# A nanobody against a bacterial copper ion binding protein

The target was a copper ion binding protein from bacteria: MTTTVIRIDGMSCGHCVNWIEQALRRIEGISEAMVDMERQQAKVSFDETTVTNDMMAEAIEKAGYKVAEFIDAG

The starting nanobody, numbered sequentially along its chain like the target, was: QVQLVETGGGLVQAGGSLRLSCAASGNTSGIDATGWFRQAPGKQRELVAAIFRDGSTDYADSVKGRFTISRDNTKGSVYLQMNSLKPEDTAVYYCAAMVDTGRRYLDTYWGRGTQVTVSS

Structure prediction before any mutation:
Amino acid sequence: MTTTVIRIDGMSCGHCVNWIEQALRRIEGISEAMVDMERQQAKVSFDETTVTNDMMAEAIEKAGYKVAEFIDAG
Amino acid sequence: QVQLVETGGGLVQAGGSLRLSCAASGNTSGIDATGWFRQAPGKQRELVAAIFRDGSTDYADSVKGRFTISRDNTKGSVYLQMNSLKPEDTAVYYCAAMVDTGRRYLDTYWGRGTQVTVSS
């Protein structure tokens, strides 16, 4: 299990938290996705053998937001 | 495949009301969430309201108390009732749906949008 932090542009309010979390949590291999609107970030725990950064970025972008960067936690 | 078509936009005076409809066609049984977004010229697209499979809803602060998202489970249509409209609500409104098609992730589909113009 690996954790990453994703900076997301376009989160203008707290109501998009559930929308973005839905897109991420429904990726098979993600165990936890928590969106922090104030920081404009998603913290995601995932099985790195089956989930890639590109998969997470695509899910967020198809949901209507822009991935700005991935931030390594370590 | 899911296709989404928005209707109900138009020109309305401030204080007026409009009801937007999002009609879904194709393989619609897996719709997991439906949302309304809006984009005004030169502005960033924003989520306005969302309704999830369990019936829970979310709203932008700027529309709470004025807009209501709802779903007709019989027709599979999603509506946005917009009351007490303000010129600031002027935008193209887009319907989006996250659909479970049996893959490892949700597919998200977008409509072409419908214009809402609120005049003073």

All structures and binding effects described here are computed predictions, not experimental findings.

## CDR2 and the target's Asn18

The first mutant changed the binder's Asp58 to Ala, and with this edit the binder was predicted to hold the target less tightly. Asp58, in CDR2, had formed a hydrogen bond with the target's Asn18. Alanine rested against the target's His15 instead, but a methyl group cannot accept a hydrogen bond, which probably explained the loss. The starting design remained the best so far.

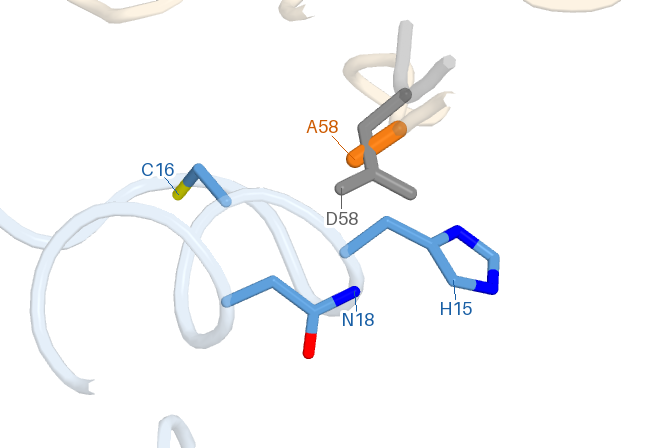
Asp58 to Ala near the target's His15, Cys16 and Asn18, with the old side chain in gray, the new one in orange and target residues in blue. Each close-up shows one of several predicted models, with close polar atoms joined by dashes; the text follows the consensus of the predictions, so the two can differ.

## CDR3 and CDR1 along the target's helices

The mutant carrying Tyr105 to Met, in CDR3, outperformed the best design so far in predicted binding. Tyrosine had lain against the target's Ile27 alone, whereas methionine also reached the target's Met55, Glu58 and Ala59. A flexible, nonpolar chain could presumably follow this helical surface better than a rigid ring. The binder's Arg45 also gained a hydrogen bond to the target backbone at Gly64. Met105 was carried forward.

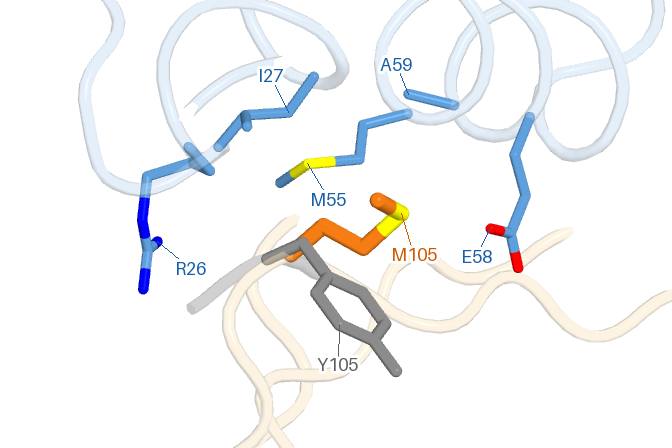
Tyr105 to Met beside the target's Ile27, Met55, Glu58 and Ala59.

Here two CDR3 edits, Ala96 to Leu and Leu106 to Arg, sharply lowered predicted binding. Leu96 kept alanine's contact with the target's Trp19 and added the target's Ala63. Leu106 had leaned on the target's Arg26, which Arg106 only grazed. The binder also lost the salt bridge from its Asp100 to that arginine, along with hydrogen bonds from its Arg104 to the target backbone at Glu28 and Thr50. Crowding at 96 or charge repulsion at 106 could have displaced the loop, and neither edit was kept.

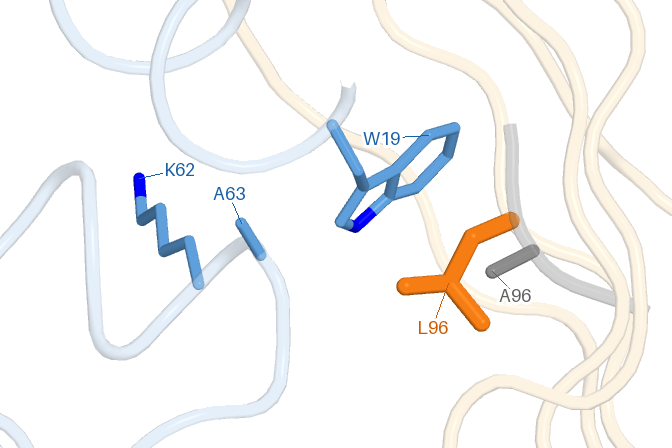
Ala96 to Leu beside the target's Trp19, Lys62 and Ala63.

When Ala33 to Met in CDR1 and Arg104 to Thr in CDR3 were put into the binder, computed affinity fell. Met33 extended alanine's contact with the target's Trp19 to the nearby Gln22 and Ala23, but the binder's Asp32 and Met98 lost their hold on that glutamine. Thr104 preserved a backbone hydrogen bond with the target's Glu28, while giving up arginine's salt bridge to it and its contacts with the target's Thr50. Either edit could have been responsible, and both were dropped.

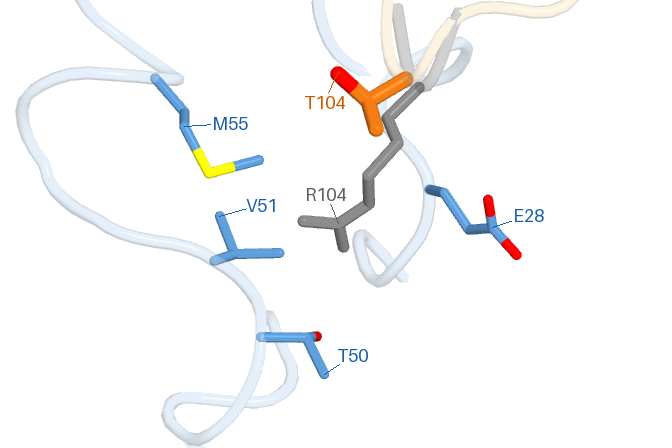
Arg104 to Thr beside the target's Glu28, Thr50, Val51 and Met55.

## Around the target's Trp19, Gln22 and Arg26

With Phe52 to Ile and Asp58 to Gly, both in CDR2, the modelled binder appeared to bind far less tightly. Phe52 had covered the target's Asn18, Trp19 and Gln22, and isoleucine reached only the first of these. Glycine lost aspartate's hydrogen bond to the same asparagine and scarcely met the target's His15. Together the smaller residues probably left too little of CDR2 against the helix, and the pair was discarded.

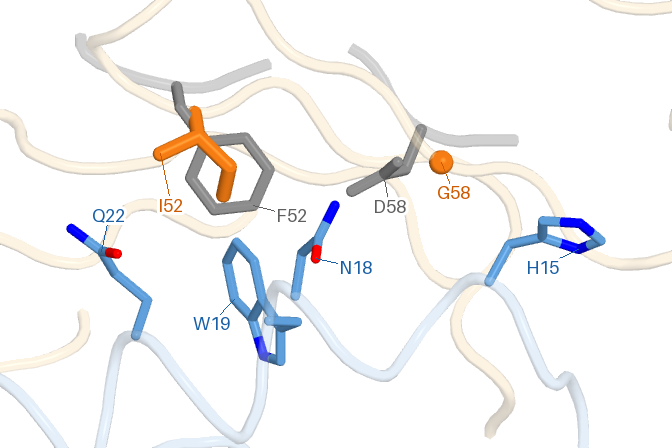
Phe52 to Ile and Asp58 to Gly beside the target's His15, Asn18, Trp19 and Gln22.

The combination of Asp32 to Glu in CDR1 and Thr108 to Val in CDR3 was predicted to outperform the best design so far. Glu32 gave up aspartate's hydrogen bond to the target's Gln22, but kept the salt bridge with the target's Arg26 and also lay against that residue. Val108 retained threonine's contact with the target's Lys62 and added the adjacent Ala63. Both edits supplied more nonpolar surface, a plausible source of the gain, although their shares could not be separated. Both were carried forward.

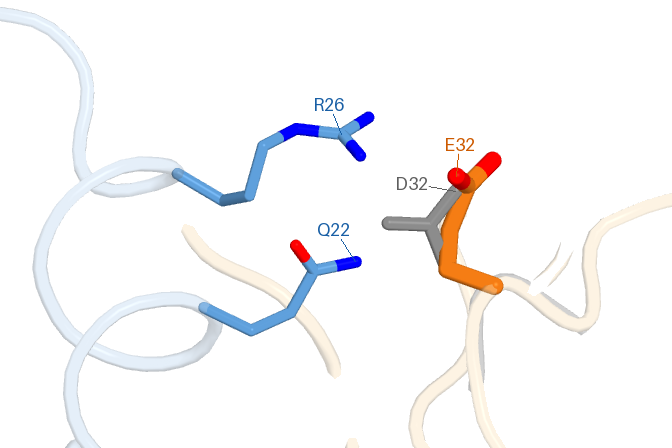
Asp32 to Glu beside the target's Gln22 and Arg26.

Here Ala96 to Ser, in CDR3, kept predicted binding steady. Serine sat against the target's Trp19 as alanine had, and the binder's Leu106 picked up a contact with the target's Gln22. There seemed to be room for a small hydroxyl group, but it found no hydrogen bond partner on the target. Ala96 stayed.

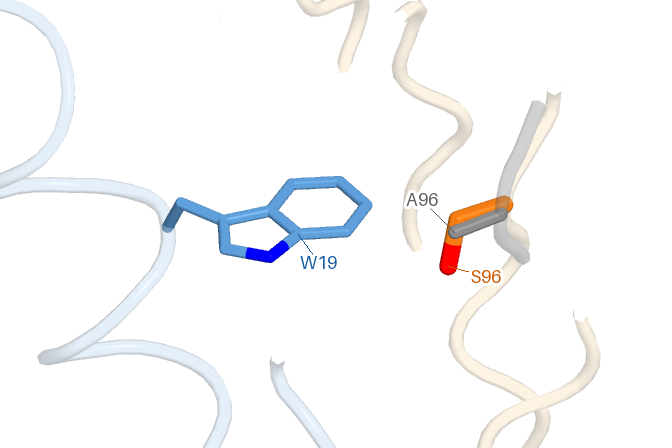
Ala96 to Ser beside the target's Trp19.

When Phe52 to Tyr was introduced into CDR2, computed affinity held. Both rings touched the target's Asn18 and Trp19, and tyrosine added a hydrogen bond to the backbone of that tryptophan. The new bond may only have repaid the cost of taking the hydroxyl out of water. Phe52 was retained.

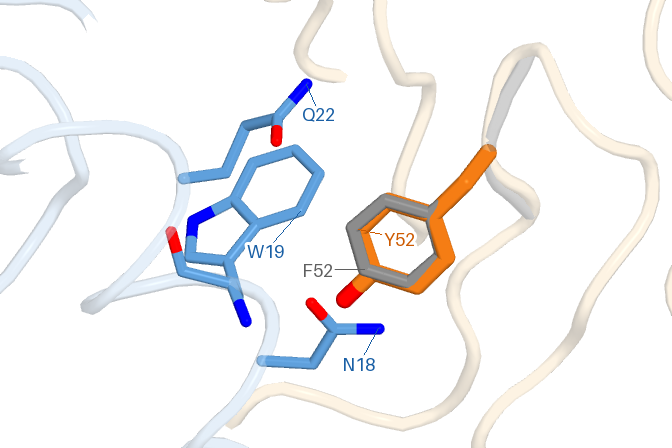
Phe52 to Tyr beside the target's Asn18, Trp19 and Gln22.

With Glu32 to Gln in CDR1 and Met98 to Gln in CDR3, the binder was predicted to bind more tightly. Gln32 stayed against the target's Arg26, exchanging the salt bridge for a hydrogen bond. Met98 had touched the target's Trp19, Gln22 and Ala23 without any polar bond. Gln98 still rested on the target's Trp19 and Ala23, and now formed hydrogen bonds to its Gln22 and the backbone of its Trp19. An amide with about methionine's reach plausibly suited this partly polar patch, though neither edit was tested alone. This mutant became the best design so far.

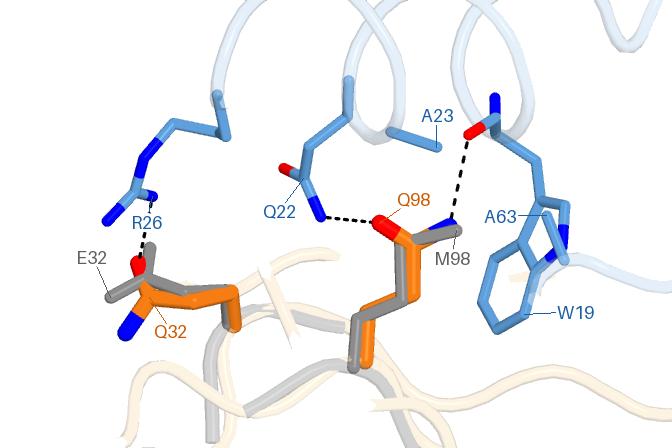
Met98 to Gln and Glu32 to Gln beside the target's Trp19, Gln22, Ala23 and Arg26.

## The binder's loops across both helices

A mutant restoring two starting residues, Gln32 to Asp and Met105 to Tyr, fell short of the best design so far in predicted binding. Asp32 recovered the salt bridge with the target's Arg26 but lacked glutamine's close packing there. Tyr105 again touched only the target's Ile27, leaving its Met55, Glu58 and Ala59. That retreat agreed with the earlier single edit at 105, although Asp32 may have contributed. Gln32 and Met105 stayed.

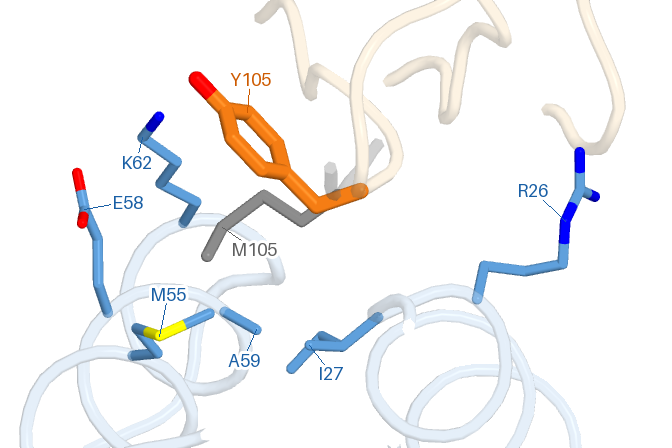
Met105 to Tyr beside the target's Ile27, Met55, Glu58 and Ala59.

Here Gln98 to Ala, in CDR3, greatly lowered predicted binding. The mutant could not be placed reliably on the target, so its contacts were unknown. Alanine is too short to reproduce glutamine's reach across the target's Trp19, Gln22 and Ala23, and it has no amide for hydrogen bonding. This single edit suggested that Gln98 was an anchor of the interface, and the glutamine was kept.

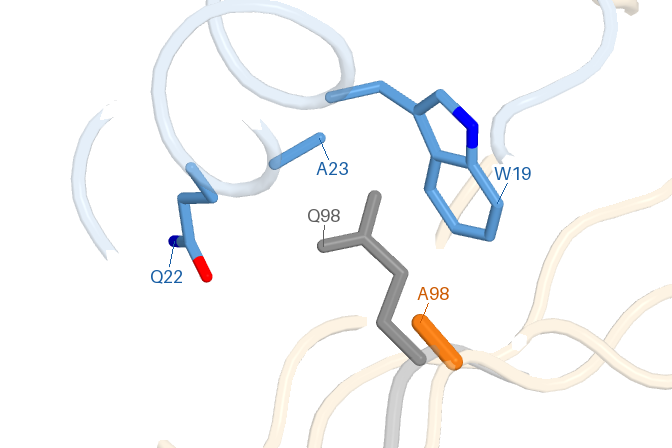
Gln98 to Ala beside the target's Trp19, Gln22 and Ala23.

When Phe52 to Glu in CDR2 and Ala96 to Leu in CDR3 went into the binder, expected affinity fell steeply. No trustworthy bound arrangement emerged. Both original residues had touched the target's Trp19, so the mutant replaced one of that ring's neighbours with a charge and another with a bulkier group. Either could have spoiled the fit, and neither was adopted.

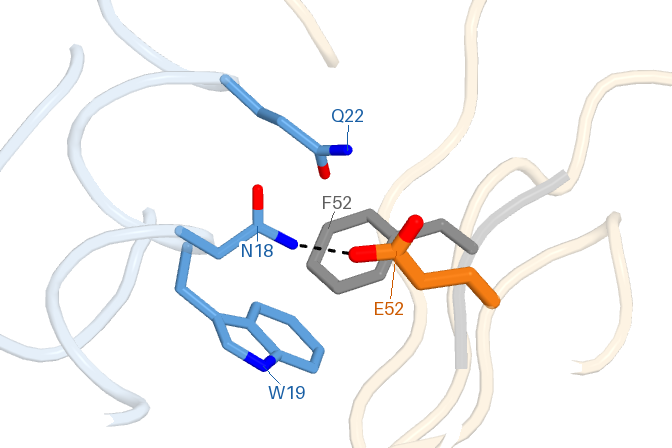
Phe52 to Glu beside the target's Asn18, Trp19 and Gln22.

With Arg104 to Lys and Met105 to Glu, both in CDR3, the modelled binder appeared to bind much less tightly. Lys104 kept arginine's backbone hydrogen bond with the target's Glu28. Glu105 lost methionine's contacts with the target's Ile27, Met55 and Ala59, and brought a negative charge close to the target's Glu58. Lost packing and repulsion at 105 were the likelier causes, though the edits were not separated. Both were set aside.

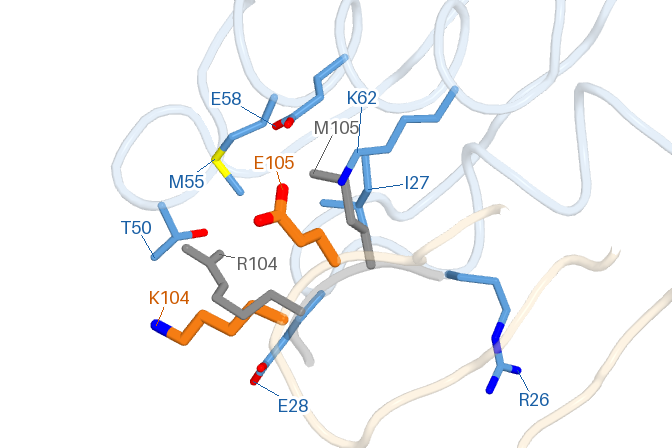
Met105 to Glu and Arg104 to Lys beside the target's Ile27, Glu28, Met55 and Glu58.

## Near the target's His15

The pairing of Thr34 to Val in CDR1 with Tyr59 to His in CDR2 matched the best design so far in predicted binding. Threonine and valine alike only brushed the target's Trp19. Tyr59 had skimmed the target's Cys13, His15 and Cys16, and its replacement skimmed just the histidine. With so little contact, these positions probably had little to gain or lose. The edits were not carried forward.

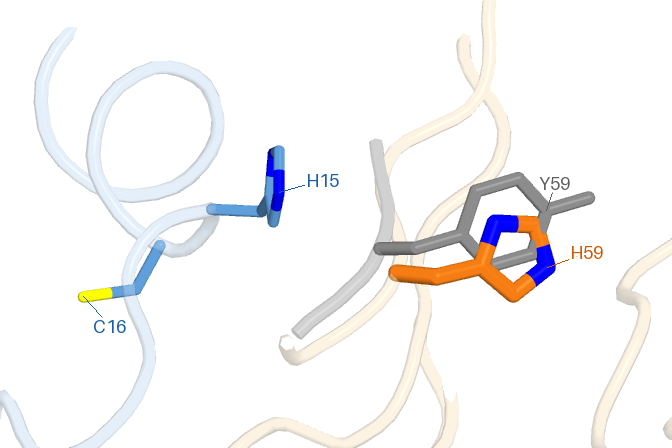
Tyr59 to His beside the target's His15 and Cys16.

## CDR3 opposite the target's Glu58 and Trp19

Here Met105 to Arg lowered computed binding. Arginine still touched the target's Ile27 and made a salt bridge with its Glu58, but lost the target's Met55 and Ala59 and came close to its positively charged Lys62. Pairing with one charge on this surface meant approaching another of the opposite sign, and the salt bridge apparently did not make up for that and the lost packing. Met105 remained.

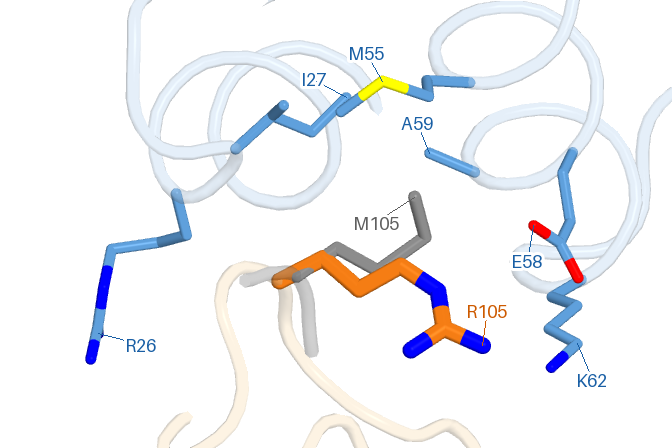
Met105 to Arg beside the target's Ile27, Met55, Glu58 and Lys62.

When the binder received Ala96 to Met and Met105 to His, predicted affinity dropped by a wide margin. The complex was too uncertain for new contacts to be read. Methionine may have been too large for alanine's place beside the target's Trp19, and a compact, polar histidine was unlikely to span the target's Ile27, Met55, Glu58 and Ala59 as Met105 had. Neither edit was kept.

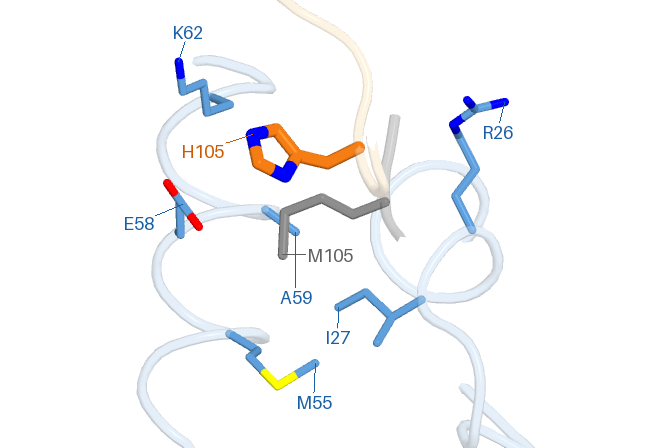
Met105 to His beside the target's Ile27, Met55, Glu58 and Ala59.

With Ala96 to Leu alone, the binder was predicted to bind far less tightly. Leucine touched the target's Trp19 just as alanine had, so the local contact did not explain the result. Farther away, the binder's Asp58 stopped packing against the target's Asn18, and its Ala60 and Asp61 lost their contacts with the target's Cys13. The extra bulk may have shifted the binder on the target. This edit could also have accounted for much of the loss in the two earlier mutants containing it. Ala96 was retained.

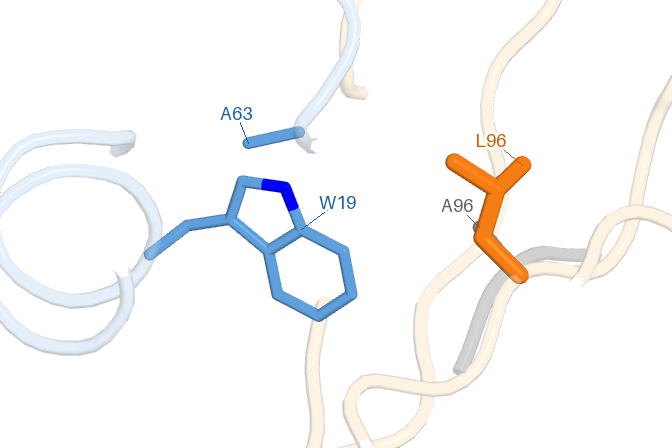
Ala96 to Leu beside the target's Trp19 and Ala63.

## The interface as a whole

The best design overall differed from the start by Asp32 to Gln, Met98 to Gln, Tyr105 to Met and Thr108 to Val. It was predicted to bind far better than the starting nanobody, and its interface was modelled with confidence.

Its sequence was: QVQLVETGGGLVQAGGSLRLSCAASGNTSGIQATGWFRQAPGKQRELVAAIFRDGSTDYADSVKGRFTISRDNTKGSVYLQMNSLKPEDTAVYYCAAQVDTGRRMLDVYWGRGTQVTVSS

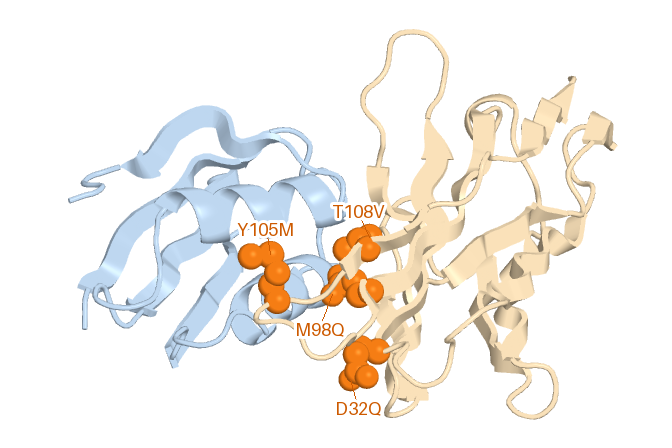
The whole final complex, with the target in pale blue, the binder in pale orange and the side chains that differ from the start as orange spheres.

The predictions favored a binder that enclosed the target's Trp19 with a mix of large and small nonpolar side chains: Phe37, Leu47 and Phe52 alongside Ala33, Ala50 and Ala96. Position 96 needed to stay small, with alanine and serine doing about equally well, and position 52 accepted either phenylalanine or tyrosine. Around this core, they favored hydrogen bonds from the binder's Asp58 to the target's Asn18, and from its Gln98 to the target's Gln22 and Trp19 backbone.

Toward the second helix, the preferred residue at binder position 105 was a flexible, uncharged methionine, spanning the target's Ile27, Met55, Glu58 and Ala59. The binder's Gln32 against the target's Arg26, and its Val108 against the target's Lys62, were supported only as parts of paired edits. In the final model, the binder's Asp100 and Asp107 formed salt bridges with those same two basic residues.

The changes that the predictions most clearly argued against were added bulk at 96, trimming 58 or 98 to alanine, and a ring or a charge at 105. Replacing the aromatic ring at 52 with isoleucine or glutamate, or placing arginine at 106, also looked risky, although each was seen only alongside another edit.